The starting design was a 64-residue minibinder whose two helices lay against a DUF3575 domain-containing protein from Flavobacterium. All structures and effects on binding described here were computed, and none was measured.

The target sequence was: MKKPIMLLLLLTGAVTATYAQVDSTGINSKKHEIKIGAIKGLAGGIIEGTYEYINSPYFTYGASILGNLDTNNDYPEDFSITPFARFYFTESREYGAKGFFVEGFGKFIAGREYTYTTEVYYDQNGNEYWNGYDRDEKYTAGSIGLAIGWKWVNHAGFVFEILAGGGRNFGQGTGPDASFRGDFNIGYRF

The starting binder sequence was: GPLTEEQRKRLHEKKRKAQESAIRAFFAFMFADPDSPEDEEEAREALEEARENMRDFIEEEDSL

Predicted starting complex, target first:
């Protein structure tokens, strides 16, 4: 296994060690967050929901679940589960877990990759012909990666966040080498 | 109670250092060539530094 596995181990260790040192005393009373990915939803056919548990003002963890309801788009994930952990650089004790954050994540992906193969051949008269084959190839993959982002939370508990990042894929088949992590999320903290 | 000026300054410095190292680690990871031992080592070192700085920030915040 190549160098990506060493980065995966370091990423896992960094997130785990940071979590292990966080005192679990809560500063605010709201610990639960549910969010929906707005860009994927508005672009059509992709539903991603996220639950985040706020362990402390600066450390959280959770998971996202993605379902692609539109088999005609080219999005490479049909279904995925994304466990994650986040570290927030906030000094606010009233509504912690907001502002700039970094995220470590893993993914379990079942998806398809559009593969278009063109074969060019000639008949005995020199006429050019071509065939296209194999539009979709199914794959499964694991992924691990990083993201950064910014979260806003108002006093009523409404949450807006933007994040962007990516992971390195490993798995069987001919799927993509990388995965995307990101959206503009809207939700509620309770 | 309210933070002293010295406590506030120290907390802000640790926060800035943790943020800067986390951003550096993110970009080192995202742009590392997986076939380059030098890029992999740079990403590893950046992640370790970010971890240490985050721990320092959490410990300072918890002491207040």
């Amino acid at each position: 296994m190549k160098k990506p596995i060493m980065l995966l181990l370091l990423l896992t260790g960094a997130v785990t060690a940071t979590y292990a040192q966080v005192d679990s005393t809560g500063i605010n009373s709201k610990k639960h967050e549910i969010k929906i990915g707005a860009i994927k939803g508005l672009a059509g056919g992709i539903i991603e929901g996220t639950y985040e548990y706020i362990n402390s003002p600066y450390f959280t963890y959770g998971a996202s679940i993605l379902g692609n309801l539109d088999t005609n788009n080219d999005y490479p994930e049909d279904f995925s589960i994304t466990p994650f952990a986040r570290f927030y650089f906030t000094e606010s004790r009233e509504y912690g877990a907001k502002g700039f954050f970094v995220e470590g994540f893993g993914k379990f992906i079942a998806g398809r990759e559009y593969t278009y193969t063109t074969e060019v051949y000639y008949d005995q008269n020199g006429n050019e012909y071509w065939n296209g084959y194999d539009r979709d190839e199914k794959y499964t993959a694991g992924s691990i990666g990083l993201a950064i982002g910014w979260k806003w939370v108002n006093h009523a508990g409404f949450v807006f966040e933007i994040l962007a990042g990516g992971g390195r894929n490993f798995g069987q088949g001919t799927g993509p080498d990388a995965s995307f992590r990101g959206d503009f999320n809207i939700g509620y903290r309770f | 109670g309210p933070l002293t000026e010295e406590q506030r300054k120290r907390l802000h410095e640790k926060k800035r250092k943790a943020q800067e190292s986390a951003i550096r680690a993110f970009f080192a990871f995202m742009f590392a060539d997986p076939d380059s031992p030098e890029d992999e080592e740079e990403a590893r070192e950046a992640l370790e530094e970010a971890r240490e700085n985050m721990r320092d920030f959490i410990e300072e915040e918890d002491s207040l």

The binder's first helix ran from a target loop bearing F89 and E91 across the strands bearing F100, L146 and R168. Its second helix returned along the target's N-terminal segment toward F87, Y58 and R93. Each mutant was built on the best design so far, the incumbent, and compared with it.

R44K, in the binder's second helix, was predicted to impair binding. Arginine had rested against target L10, whereas lysine met L7. Since the charge was preserved, the longer reach or flat guanidinium group of arginine may have mattered. The starting design remained the incumbent.

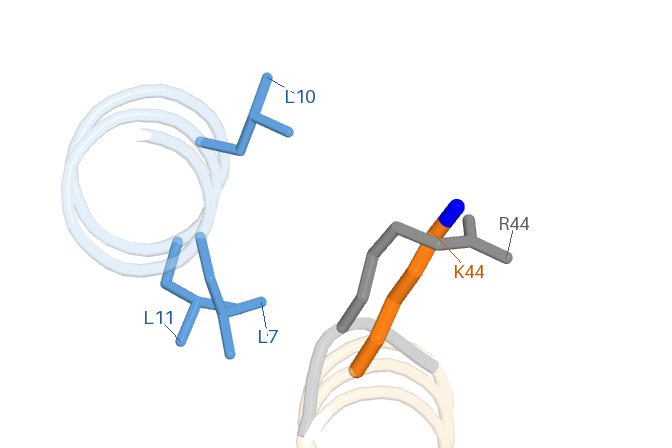
The R44K substitution, with the old side chain in gray, the new one in orange and target L7, L10 and L11 in blue. Throughout, dashed lines are the polar contacts of just the one model drawn; the text goes by what most predictions agree on, which may be fewer bonds.

A22I, in the first helix, was predicted to impair binding severely and was discarded. The alanine had only grazed target F89 and V102, and the mutant could not be placed reliably on the target. A bulky, branched side chain probably did not fit where the helix approached so closely.

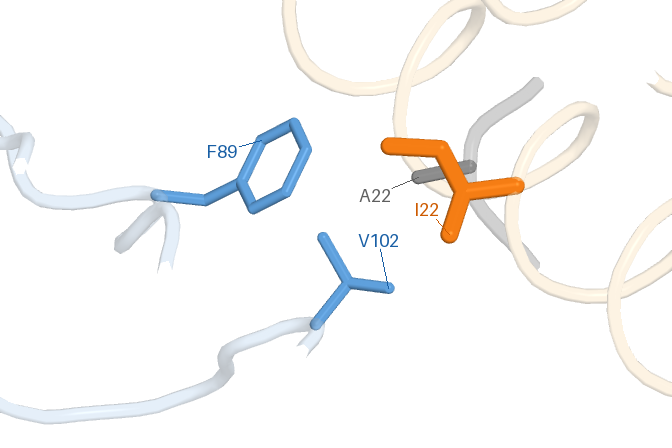
Binder substitution A22I beside target F89 and V102.

F29W left predicted binding essentially unchanged. Like phenylalanine, tryptophan at this first-helix position lay against target G145, L146 and R168, with a backbone hydrogen bond to R168. The larger ring seemed to be accommodated, although elsewhere binder K15, F57 and I58 lost contact with target F89, F87 and V22, respectively. Phenylalanine was retained.

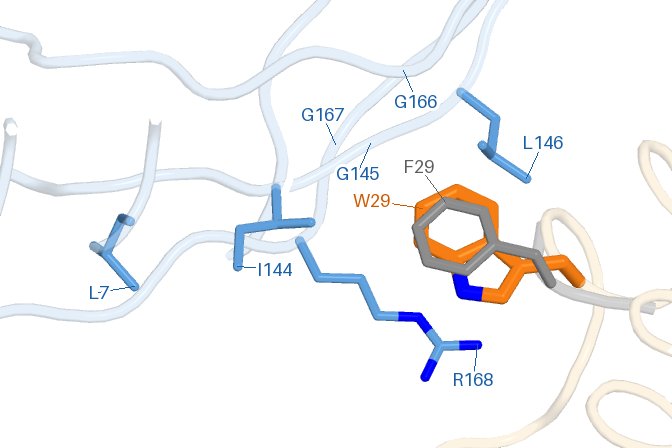
F29W among target residues including G145, L146 and R168.

In the second helix, F57Y made little difference to predicted binding and was not adopted. Either ring contacted target F87. The binder shifted, however, losing the hydrogen bond from its H12 to target E91 and the contacts of its R51 and I58 with target A14 and V22. The added hydroxyl brought no evident benefit.

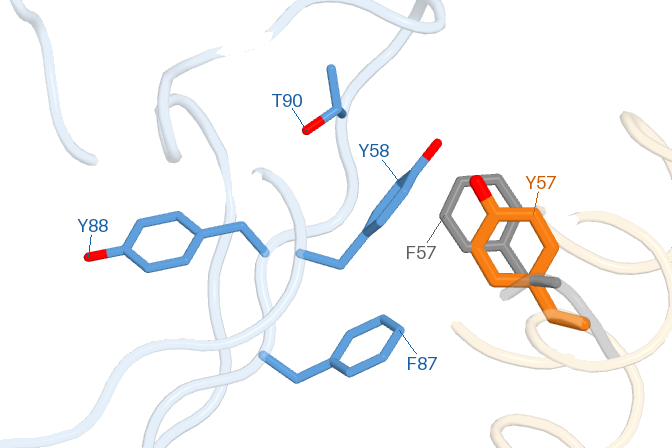
F57Y with target Y58, F87, Y88 and T90.

The substitution M54N was predicted to impair binding greatly, so methionine stayed. From the second helix it had reached target T18, F87 and F89, but with asparagine no dependable bound arrangement emerged. A short, polar amide was presumably a poor replacement for a flexible, nonpolar chain beside aromatic rings.

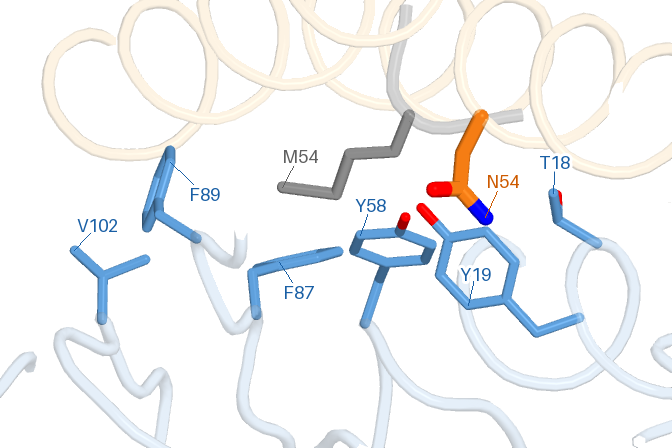
M54N and nearby target residues, including T18, F87 and F89.

For A18T, in the first helix, the prediction was a large impairment of binding. Alanine had sat against target F89, while the mutant's position on the target was uncertain. Threonine adds a branch and a hydroxyl close to the backbone and favors helices less, so crowding, polarity or a less stable helix could each have contributed. The incumbent stood.

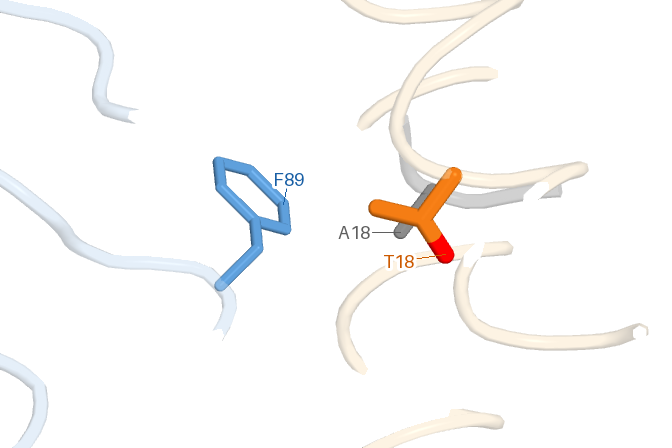
A18T next to target F89.

I58A, toward the end of the second helix, was predicted to improve binding. Isoleucine had touched target V22 and F87, and alanine kept only F87. The contacts alone did not explain the gain, though a smaller, helix-favoring residue may have let the helix settle more comfortably. This mutant became the incumbent.

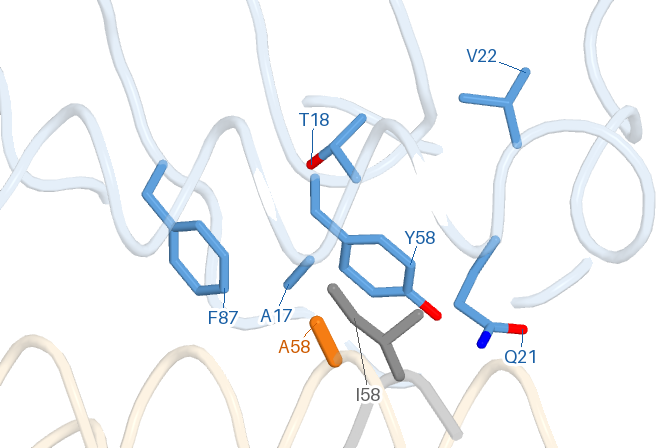
I58A amid target residues including V22, Y58 and F87.

On that background, F29K was predicted to impair binding sharply and was rejected. Phenylalanine had covered target G145 and L146, and the lysine mutant yielded no trustworthy model of the complex. Together with the tolerance of tryptophan, this suggested that the flat, nonpolar strand surface suited a broad ring much better than a slender, charged chain.

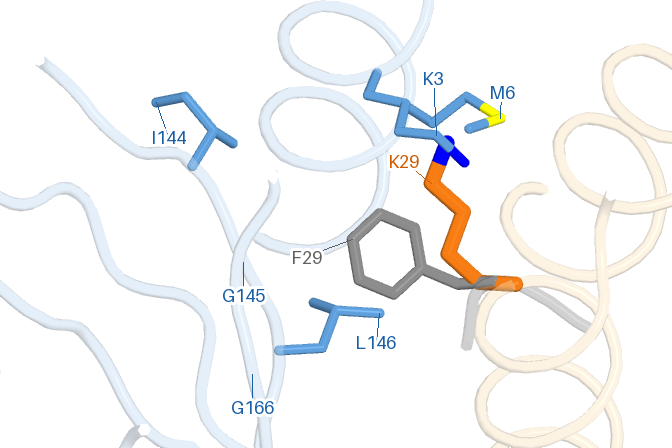
F29K superimposed on the earlier design's pose, with target residues including I144, G145 and L146.

Binding was predicted to improve with A43V, in the second helix. In the incumbent, this alanine had no consistent partner on the target. Valine just brushed target R168, and farther away binder E61 gained a contact with target E91. Such light contact hardly accounted for the result, which may have been indirect. A43V was carried forward alongside I58A.

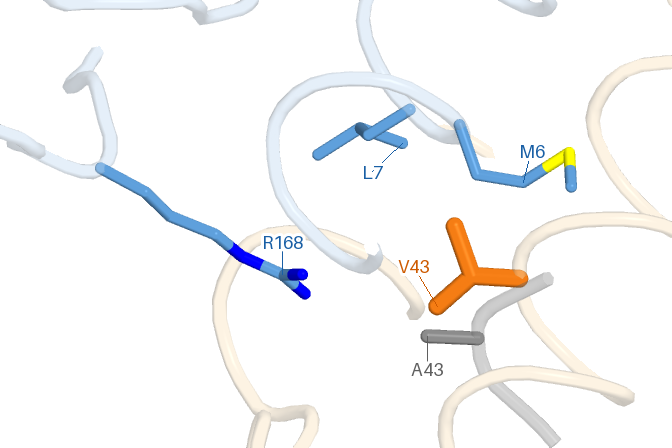
A43V with target M6, L7 and R168.

L64D, at the binder's C terminus, was about neutral for predicted binding. A backbone hydrogen bond to target R93 gave way to a glancing contact with the same residue. Aspartate formed no salt bridge with the arginine, perhaps because the chain end was too mobile, and leucine was kept.

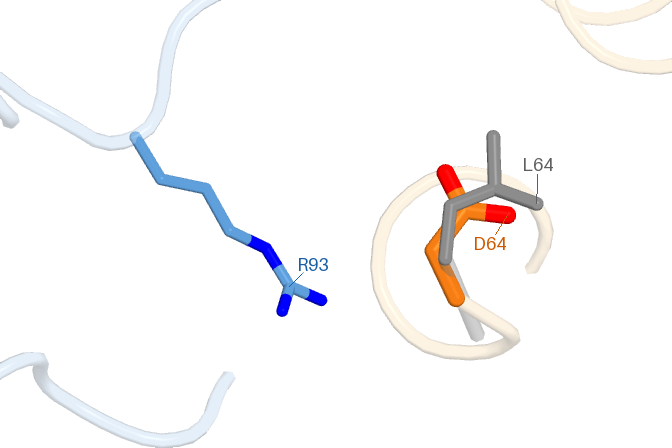
L64D beside target R93.

With F26Y, predicted binding stayed much the same, and the incumbent was unchanged. Both rings extended from the first helix over target L146, A147, I148 and G165, and tyrosine added a hydrogen bond to the backbone of A164. Binder M30 gained contact with target G165, while binder E61 lost target E91. The new bond may only have repaid the cost of stripping water from the hydroxyl.

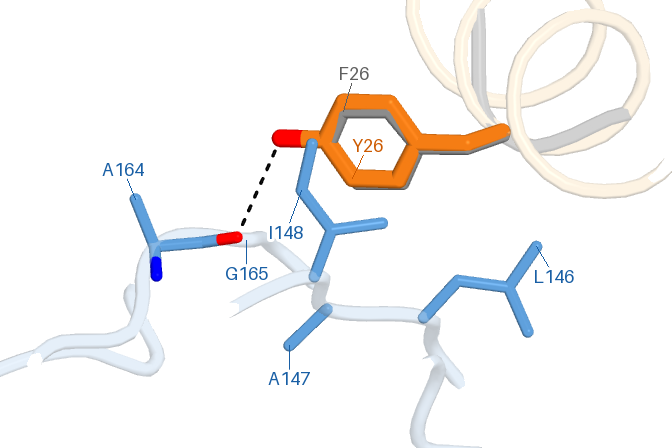
F26Y with target L146, A147, I148, A164 and G165.

M30T had no appreciable effect on predicted binding and was set aside. Methionine, late in the first helix, had contacted target G166, whereas the shorter threonine found no lasting partner. Binder L11 also lost touch with target E91. These contacts therefore appeared to contribute little.

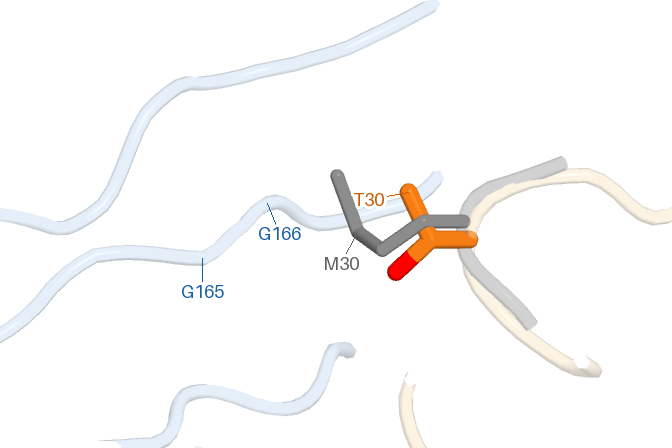
M30T near target G165 and G166.

The L11K mutant was predicted to bind about as well as the incumbent and did not replace it. Lysine preserved this first-helix position's contact with target E91 and added a salt bridge to it, while binder E61 gained a backbone hydrogen bond to target S92. Charge pairs at the edge of an interface compete with water, which could explain the lack of benefit.

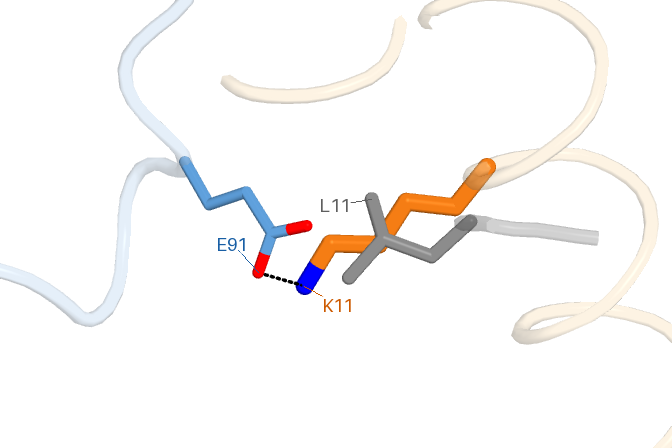
L11K alongside target E91.

M54V was predicted to impair binding, and methionine was again retained. Valine still met target F87 and F89, but binder A22 and F57 lost contact with F89, as did binder L11 with target E91. A new contact between binder M30 and target G165 and a salt bridge between binder E61 and target R93 did not compensate. The penalty was milder than with asparagine, suggesting that nonpolar character and methionine's reach both mattered.

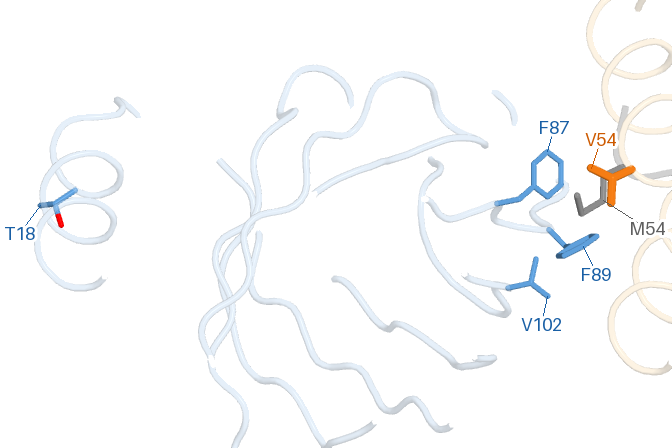
M54V with target T18, F87, F89 and V102.

A22E was predicted to impair binding drastically and was dropped. In the incumbent, alanine nestled against target F89 and V102, but with glutamate the binder could not be positioned with any assurance. Burying a charge there would probably be costly, although the similar result with nonpolar isoleucine pointed to size as a shared cause.

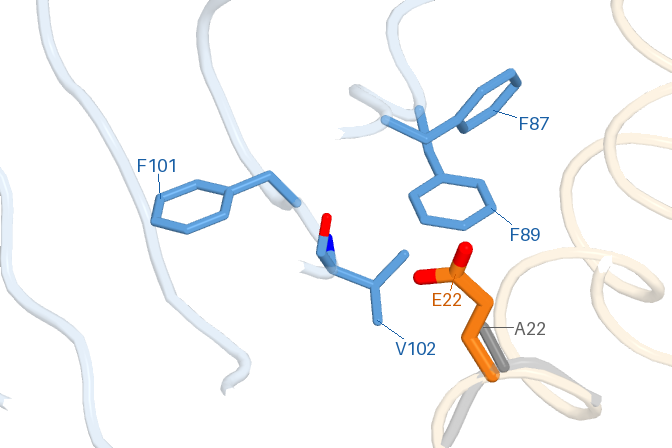
A22E superimposed on the earlier design's pose, with target F87, F89, F101 and V102.

E61Y, near the end of the second helix, was predicted to improve binding. Glutamate had lain against the like-charged target E91. Tyrosine instead contacted target P57, Y58 and R93, hydrogen-bonded to the backbone of S92 and made a backbone hydrogen bond with R93. Binder H12, M30 and P34 gained contacts with target E91, G165 and R168, respectively, while binder F57 lost target F89. A ring with a polar tip plausibly suited these loops by offering both packing and hydrogen bonding, and the substitution was kept.

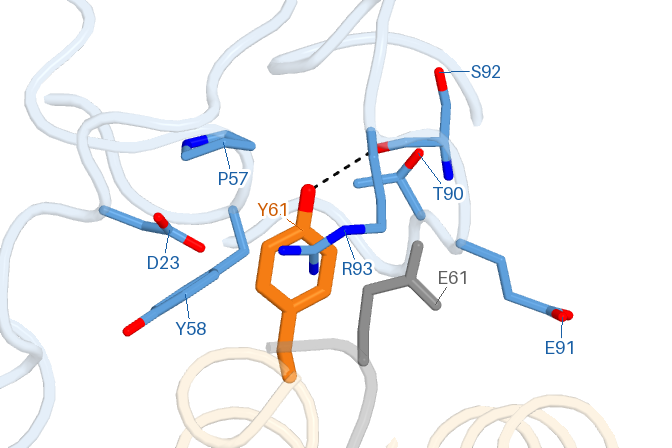
E61Y among target residues including P57, Y58, E91, S92 and R93.

The best design overall combined A43V, I58A and E61Y. It was predicted to bind far better than the starting design, and its interface was modelled with confidence.

Its sequence was: GPLTEEQRKRLHEKKRKAQESAIRAFFAFMFADPDSPEDEEEVREALEEARENMRDFAEEYDSL

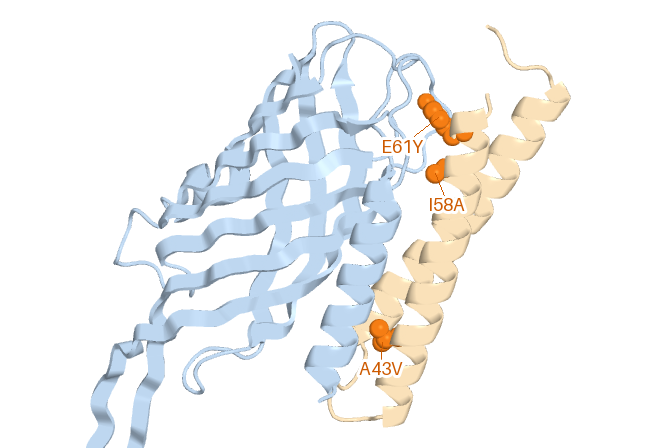
The whole final complex, with the target in pale blue, the binder in pale orange and side chains differing from the start as orange spheres.

Taken together, the predictions favored a binder that covered the target's nonpolar surface around F87, F89 and the neighboring strands; contacts with the target's N-terminal segment were absent from the final interface. Near F87 and F89, they favored alanine at binder positions 18, 22 and 58 and a long, flexible, nonpolar methionine at 54. Aromatic rings at binder positions 26 and 29 covered the strands around target L146, with tyrosine tolerated at the former and tryptophan at the latter. Tyrosine was preferred at binder position 61, against the loops bearing target Y58 and R93, and valine at 43 for less evident reasons.

The changes to avoid, by the same predictions, were larger side chains at binder positions 18 and 22, shorter or polar ones at 54, and lysine at 29 or, at least in the starting design, at 44. An added hydrogen bond or salt bridge was not enough in itself, and predicted binding seemed to depend more on matching each side chain's size and polarity to the surface it faced.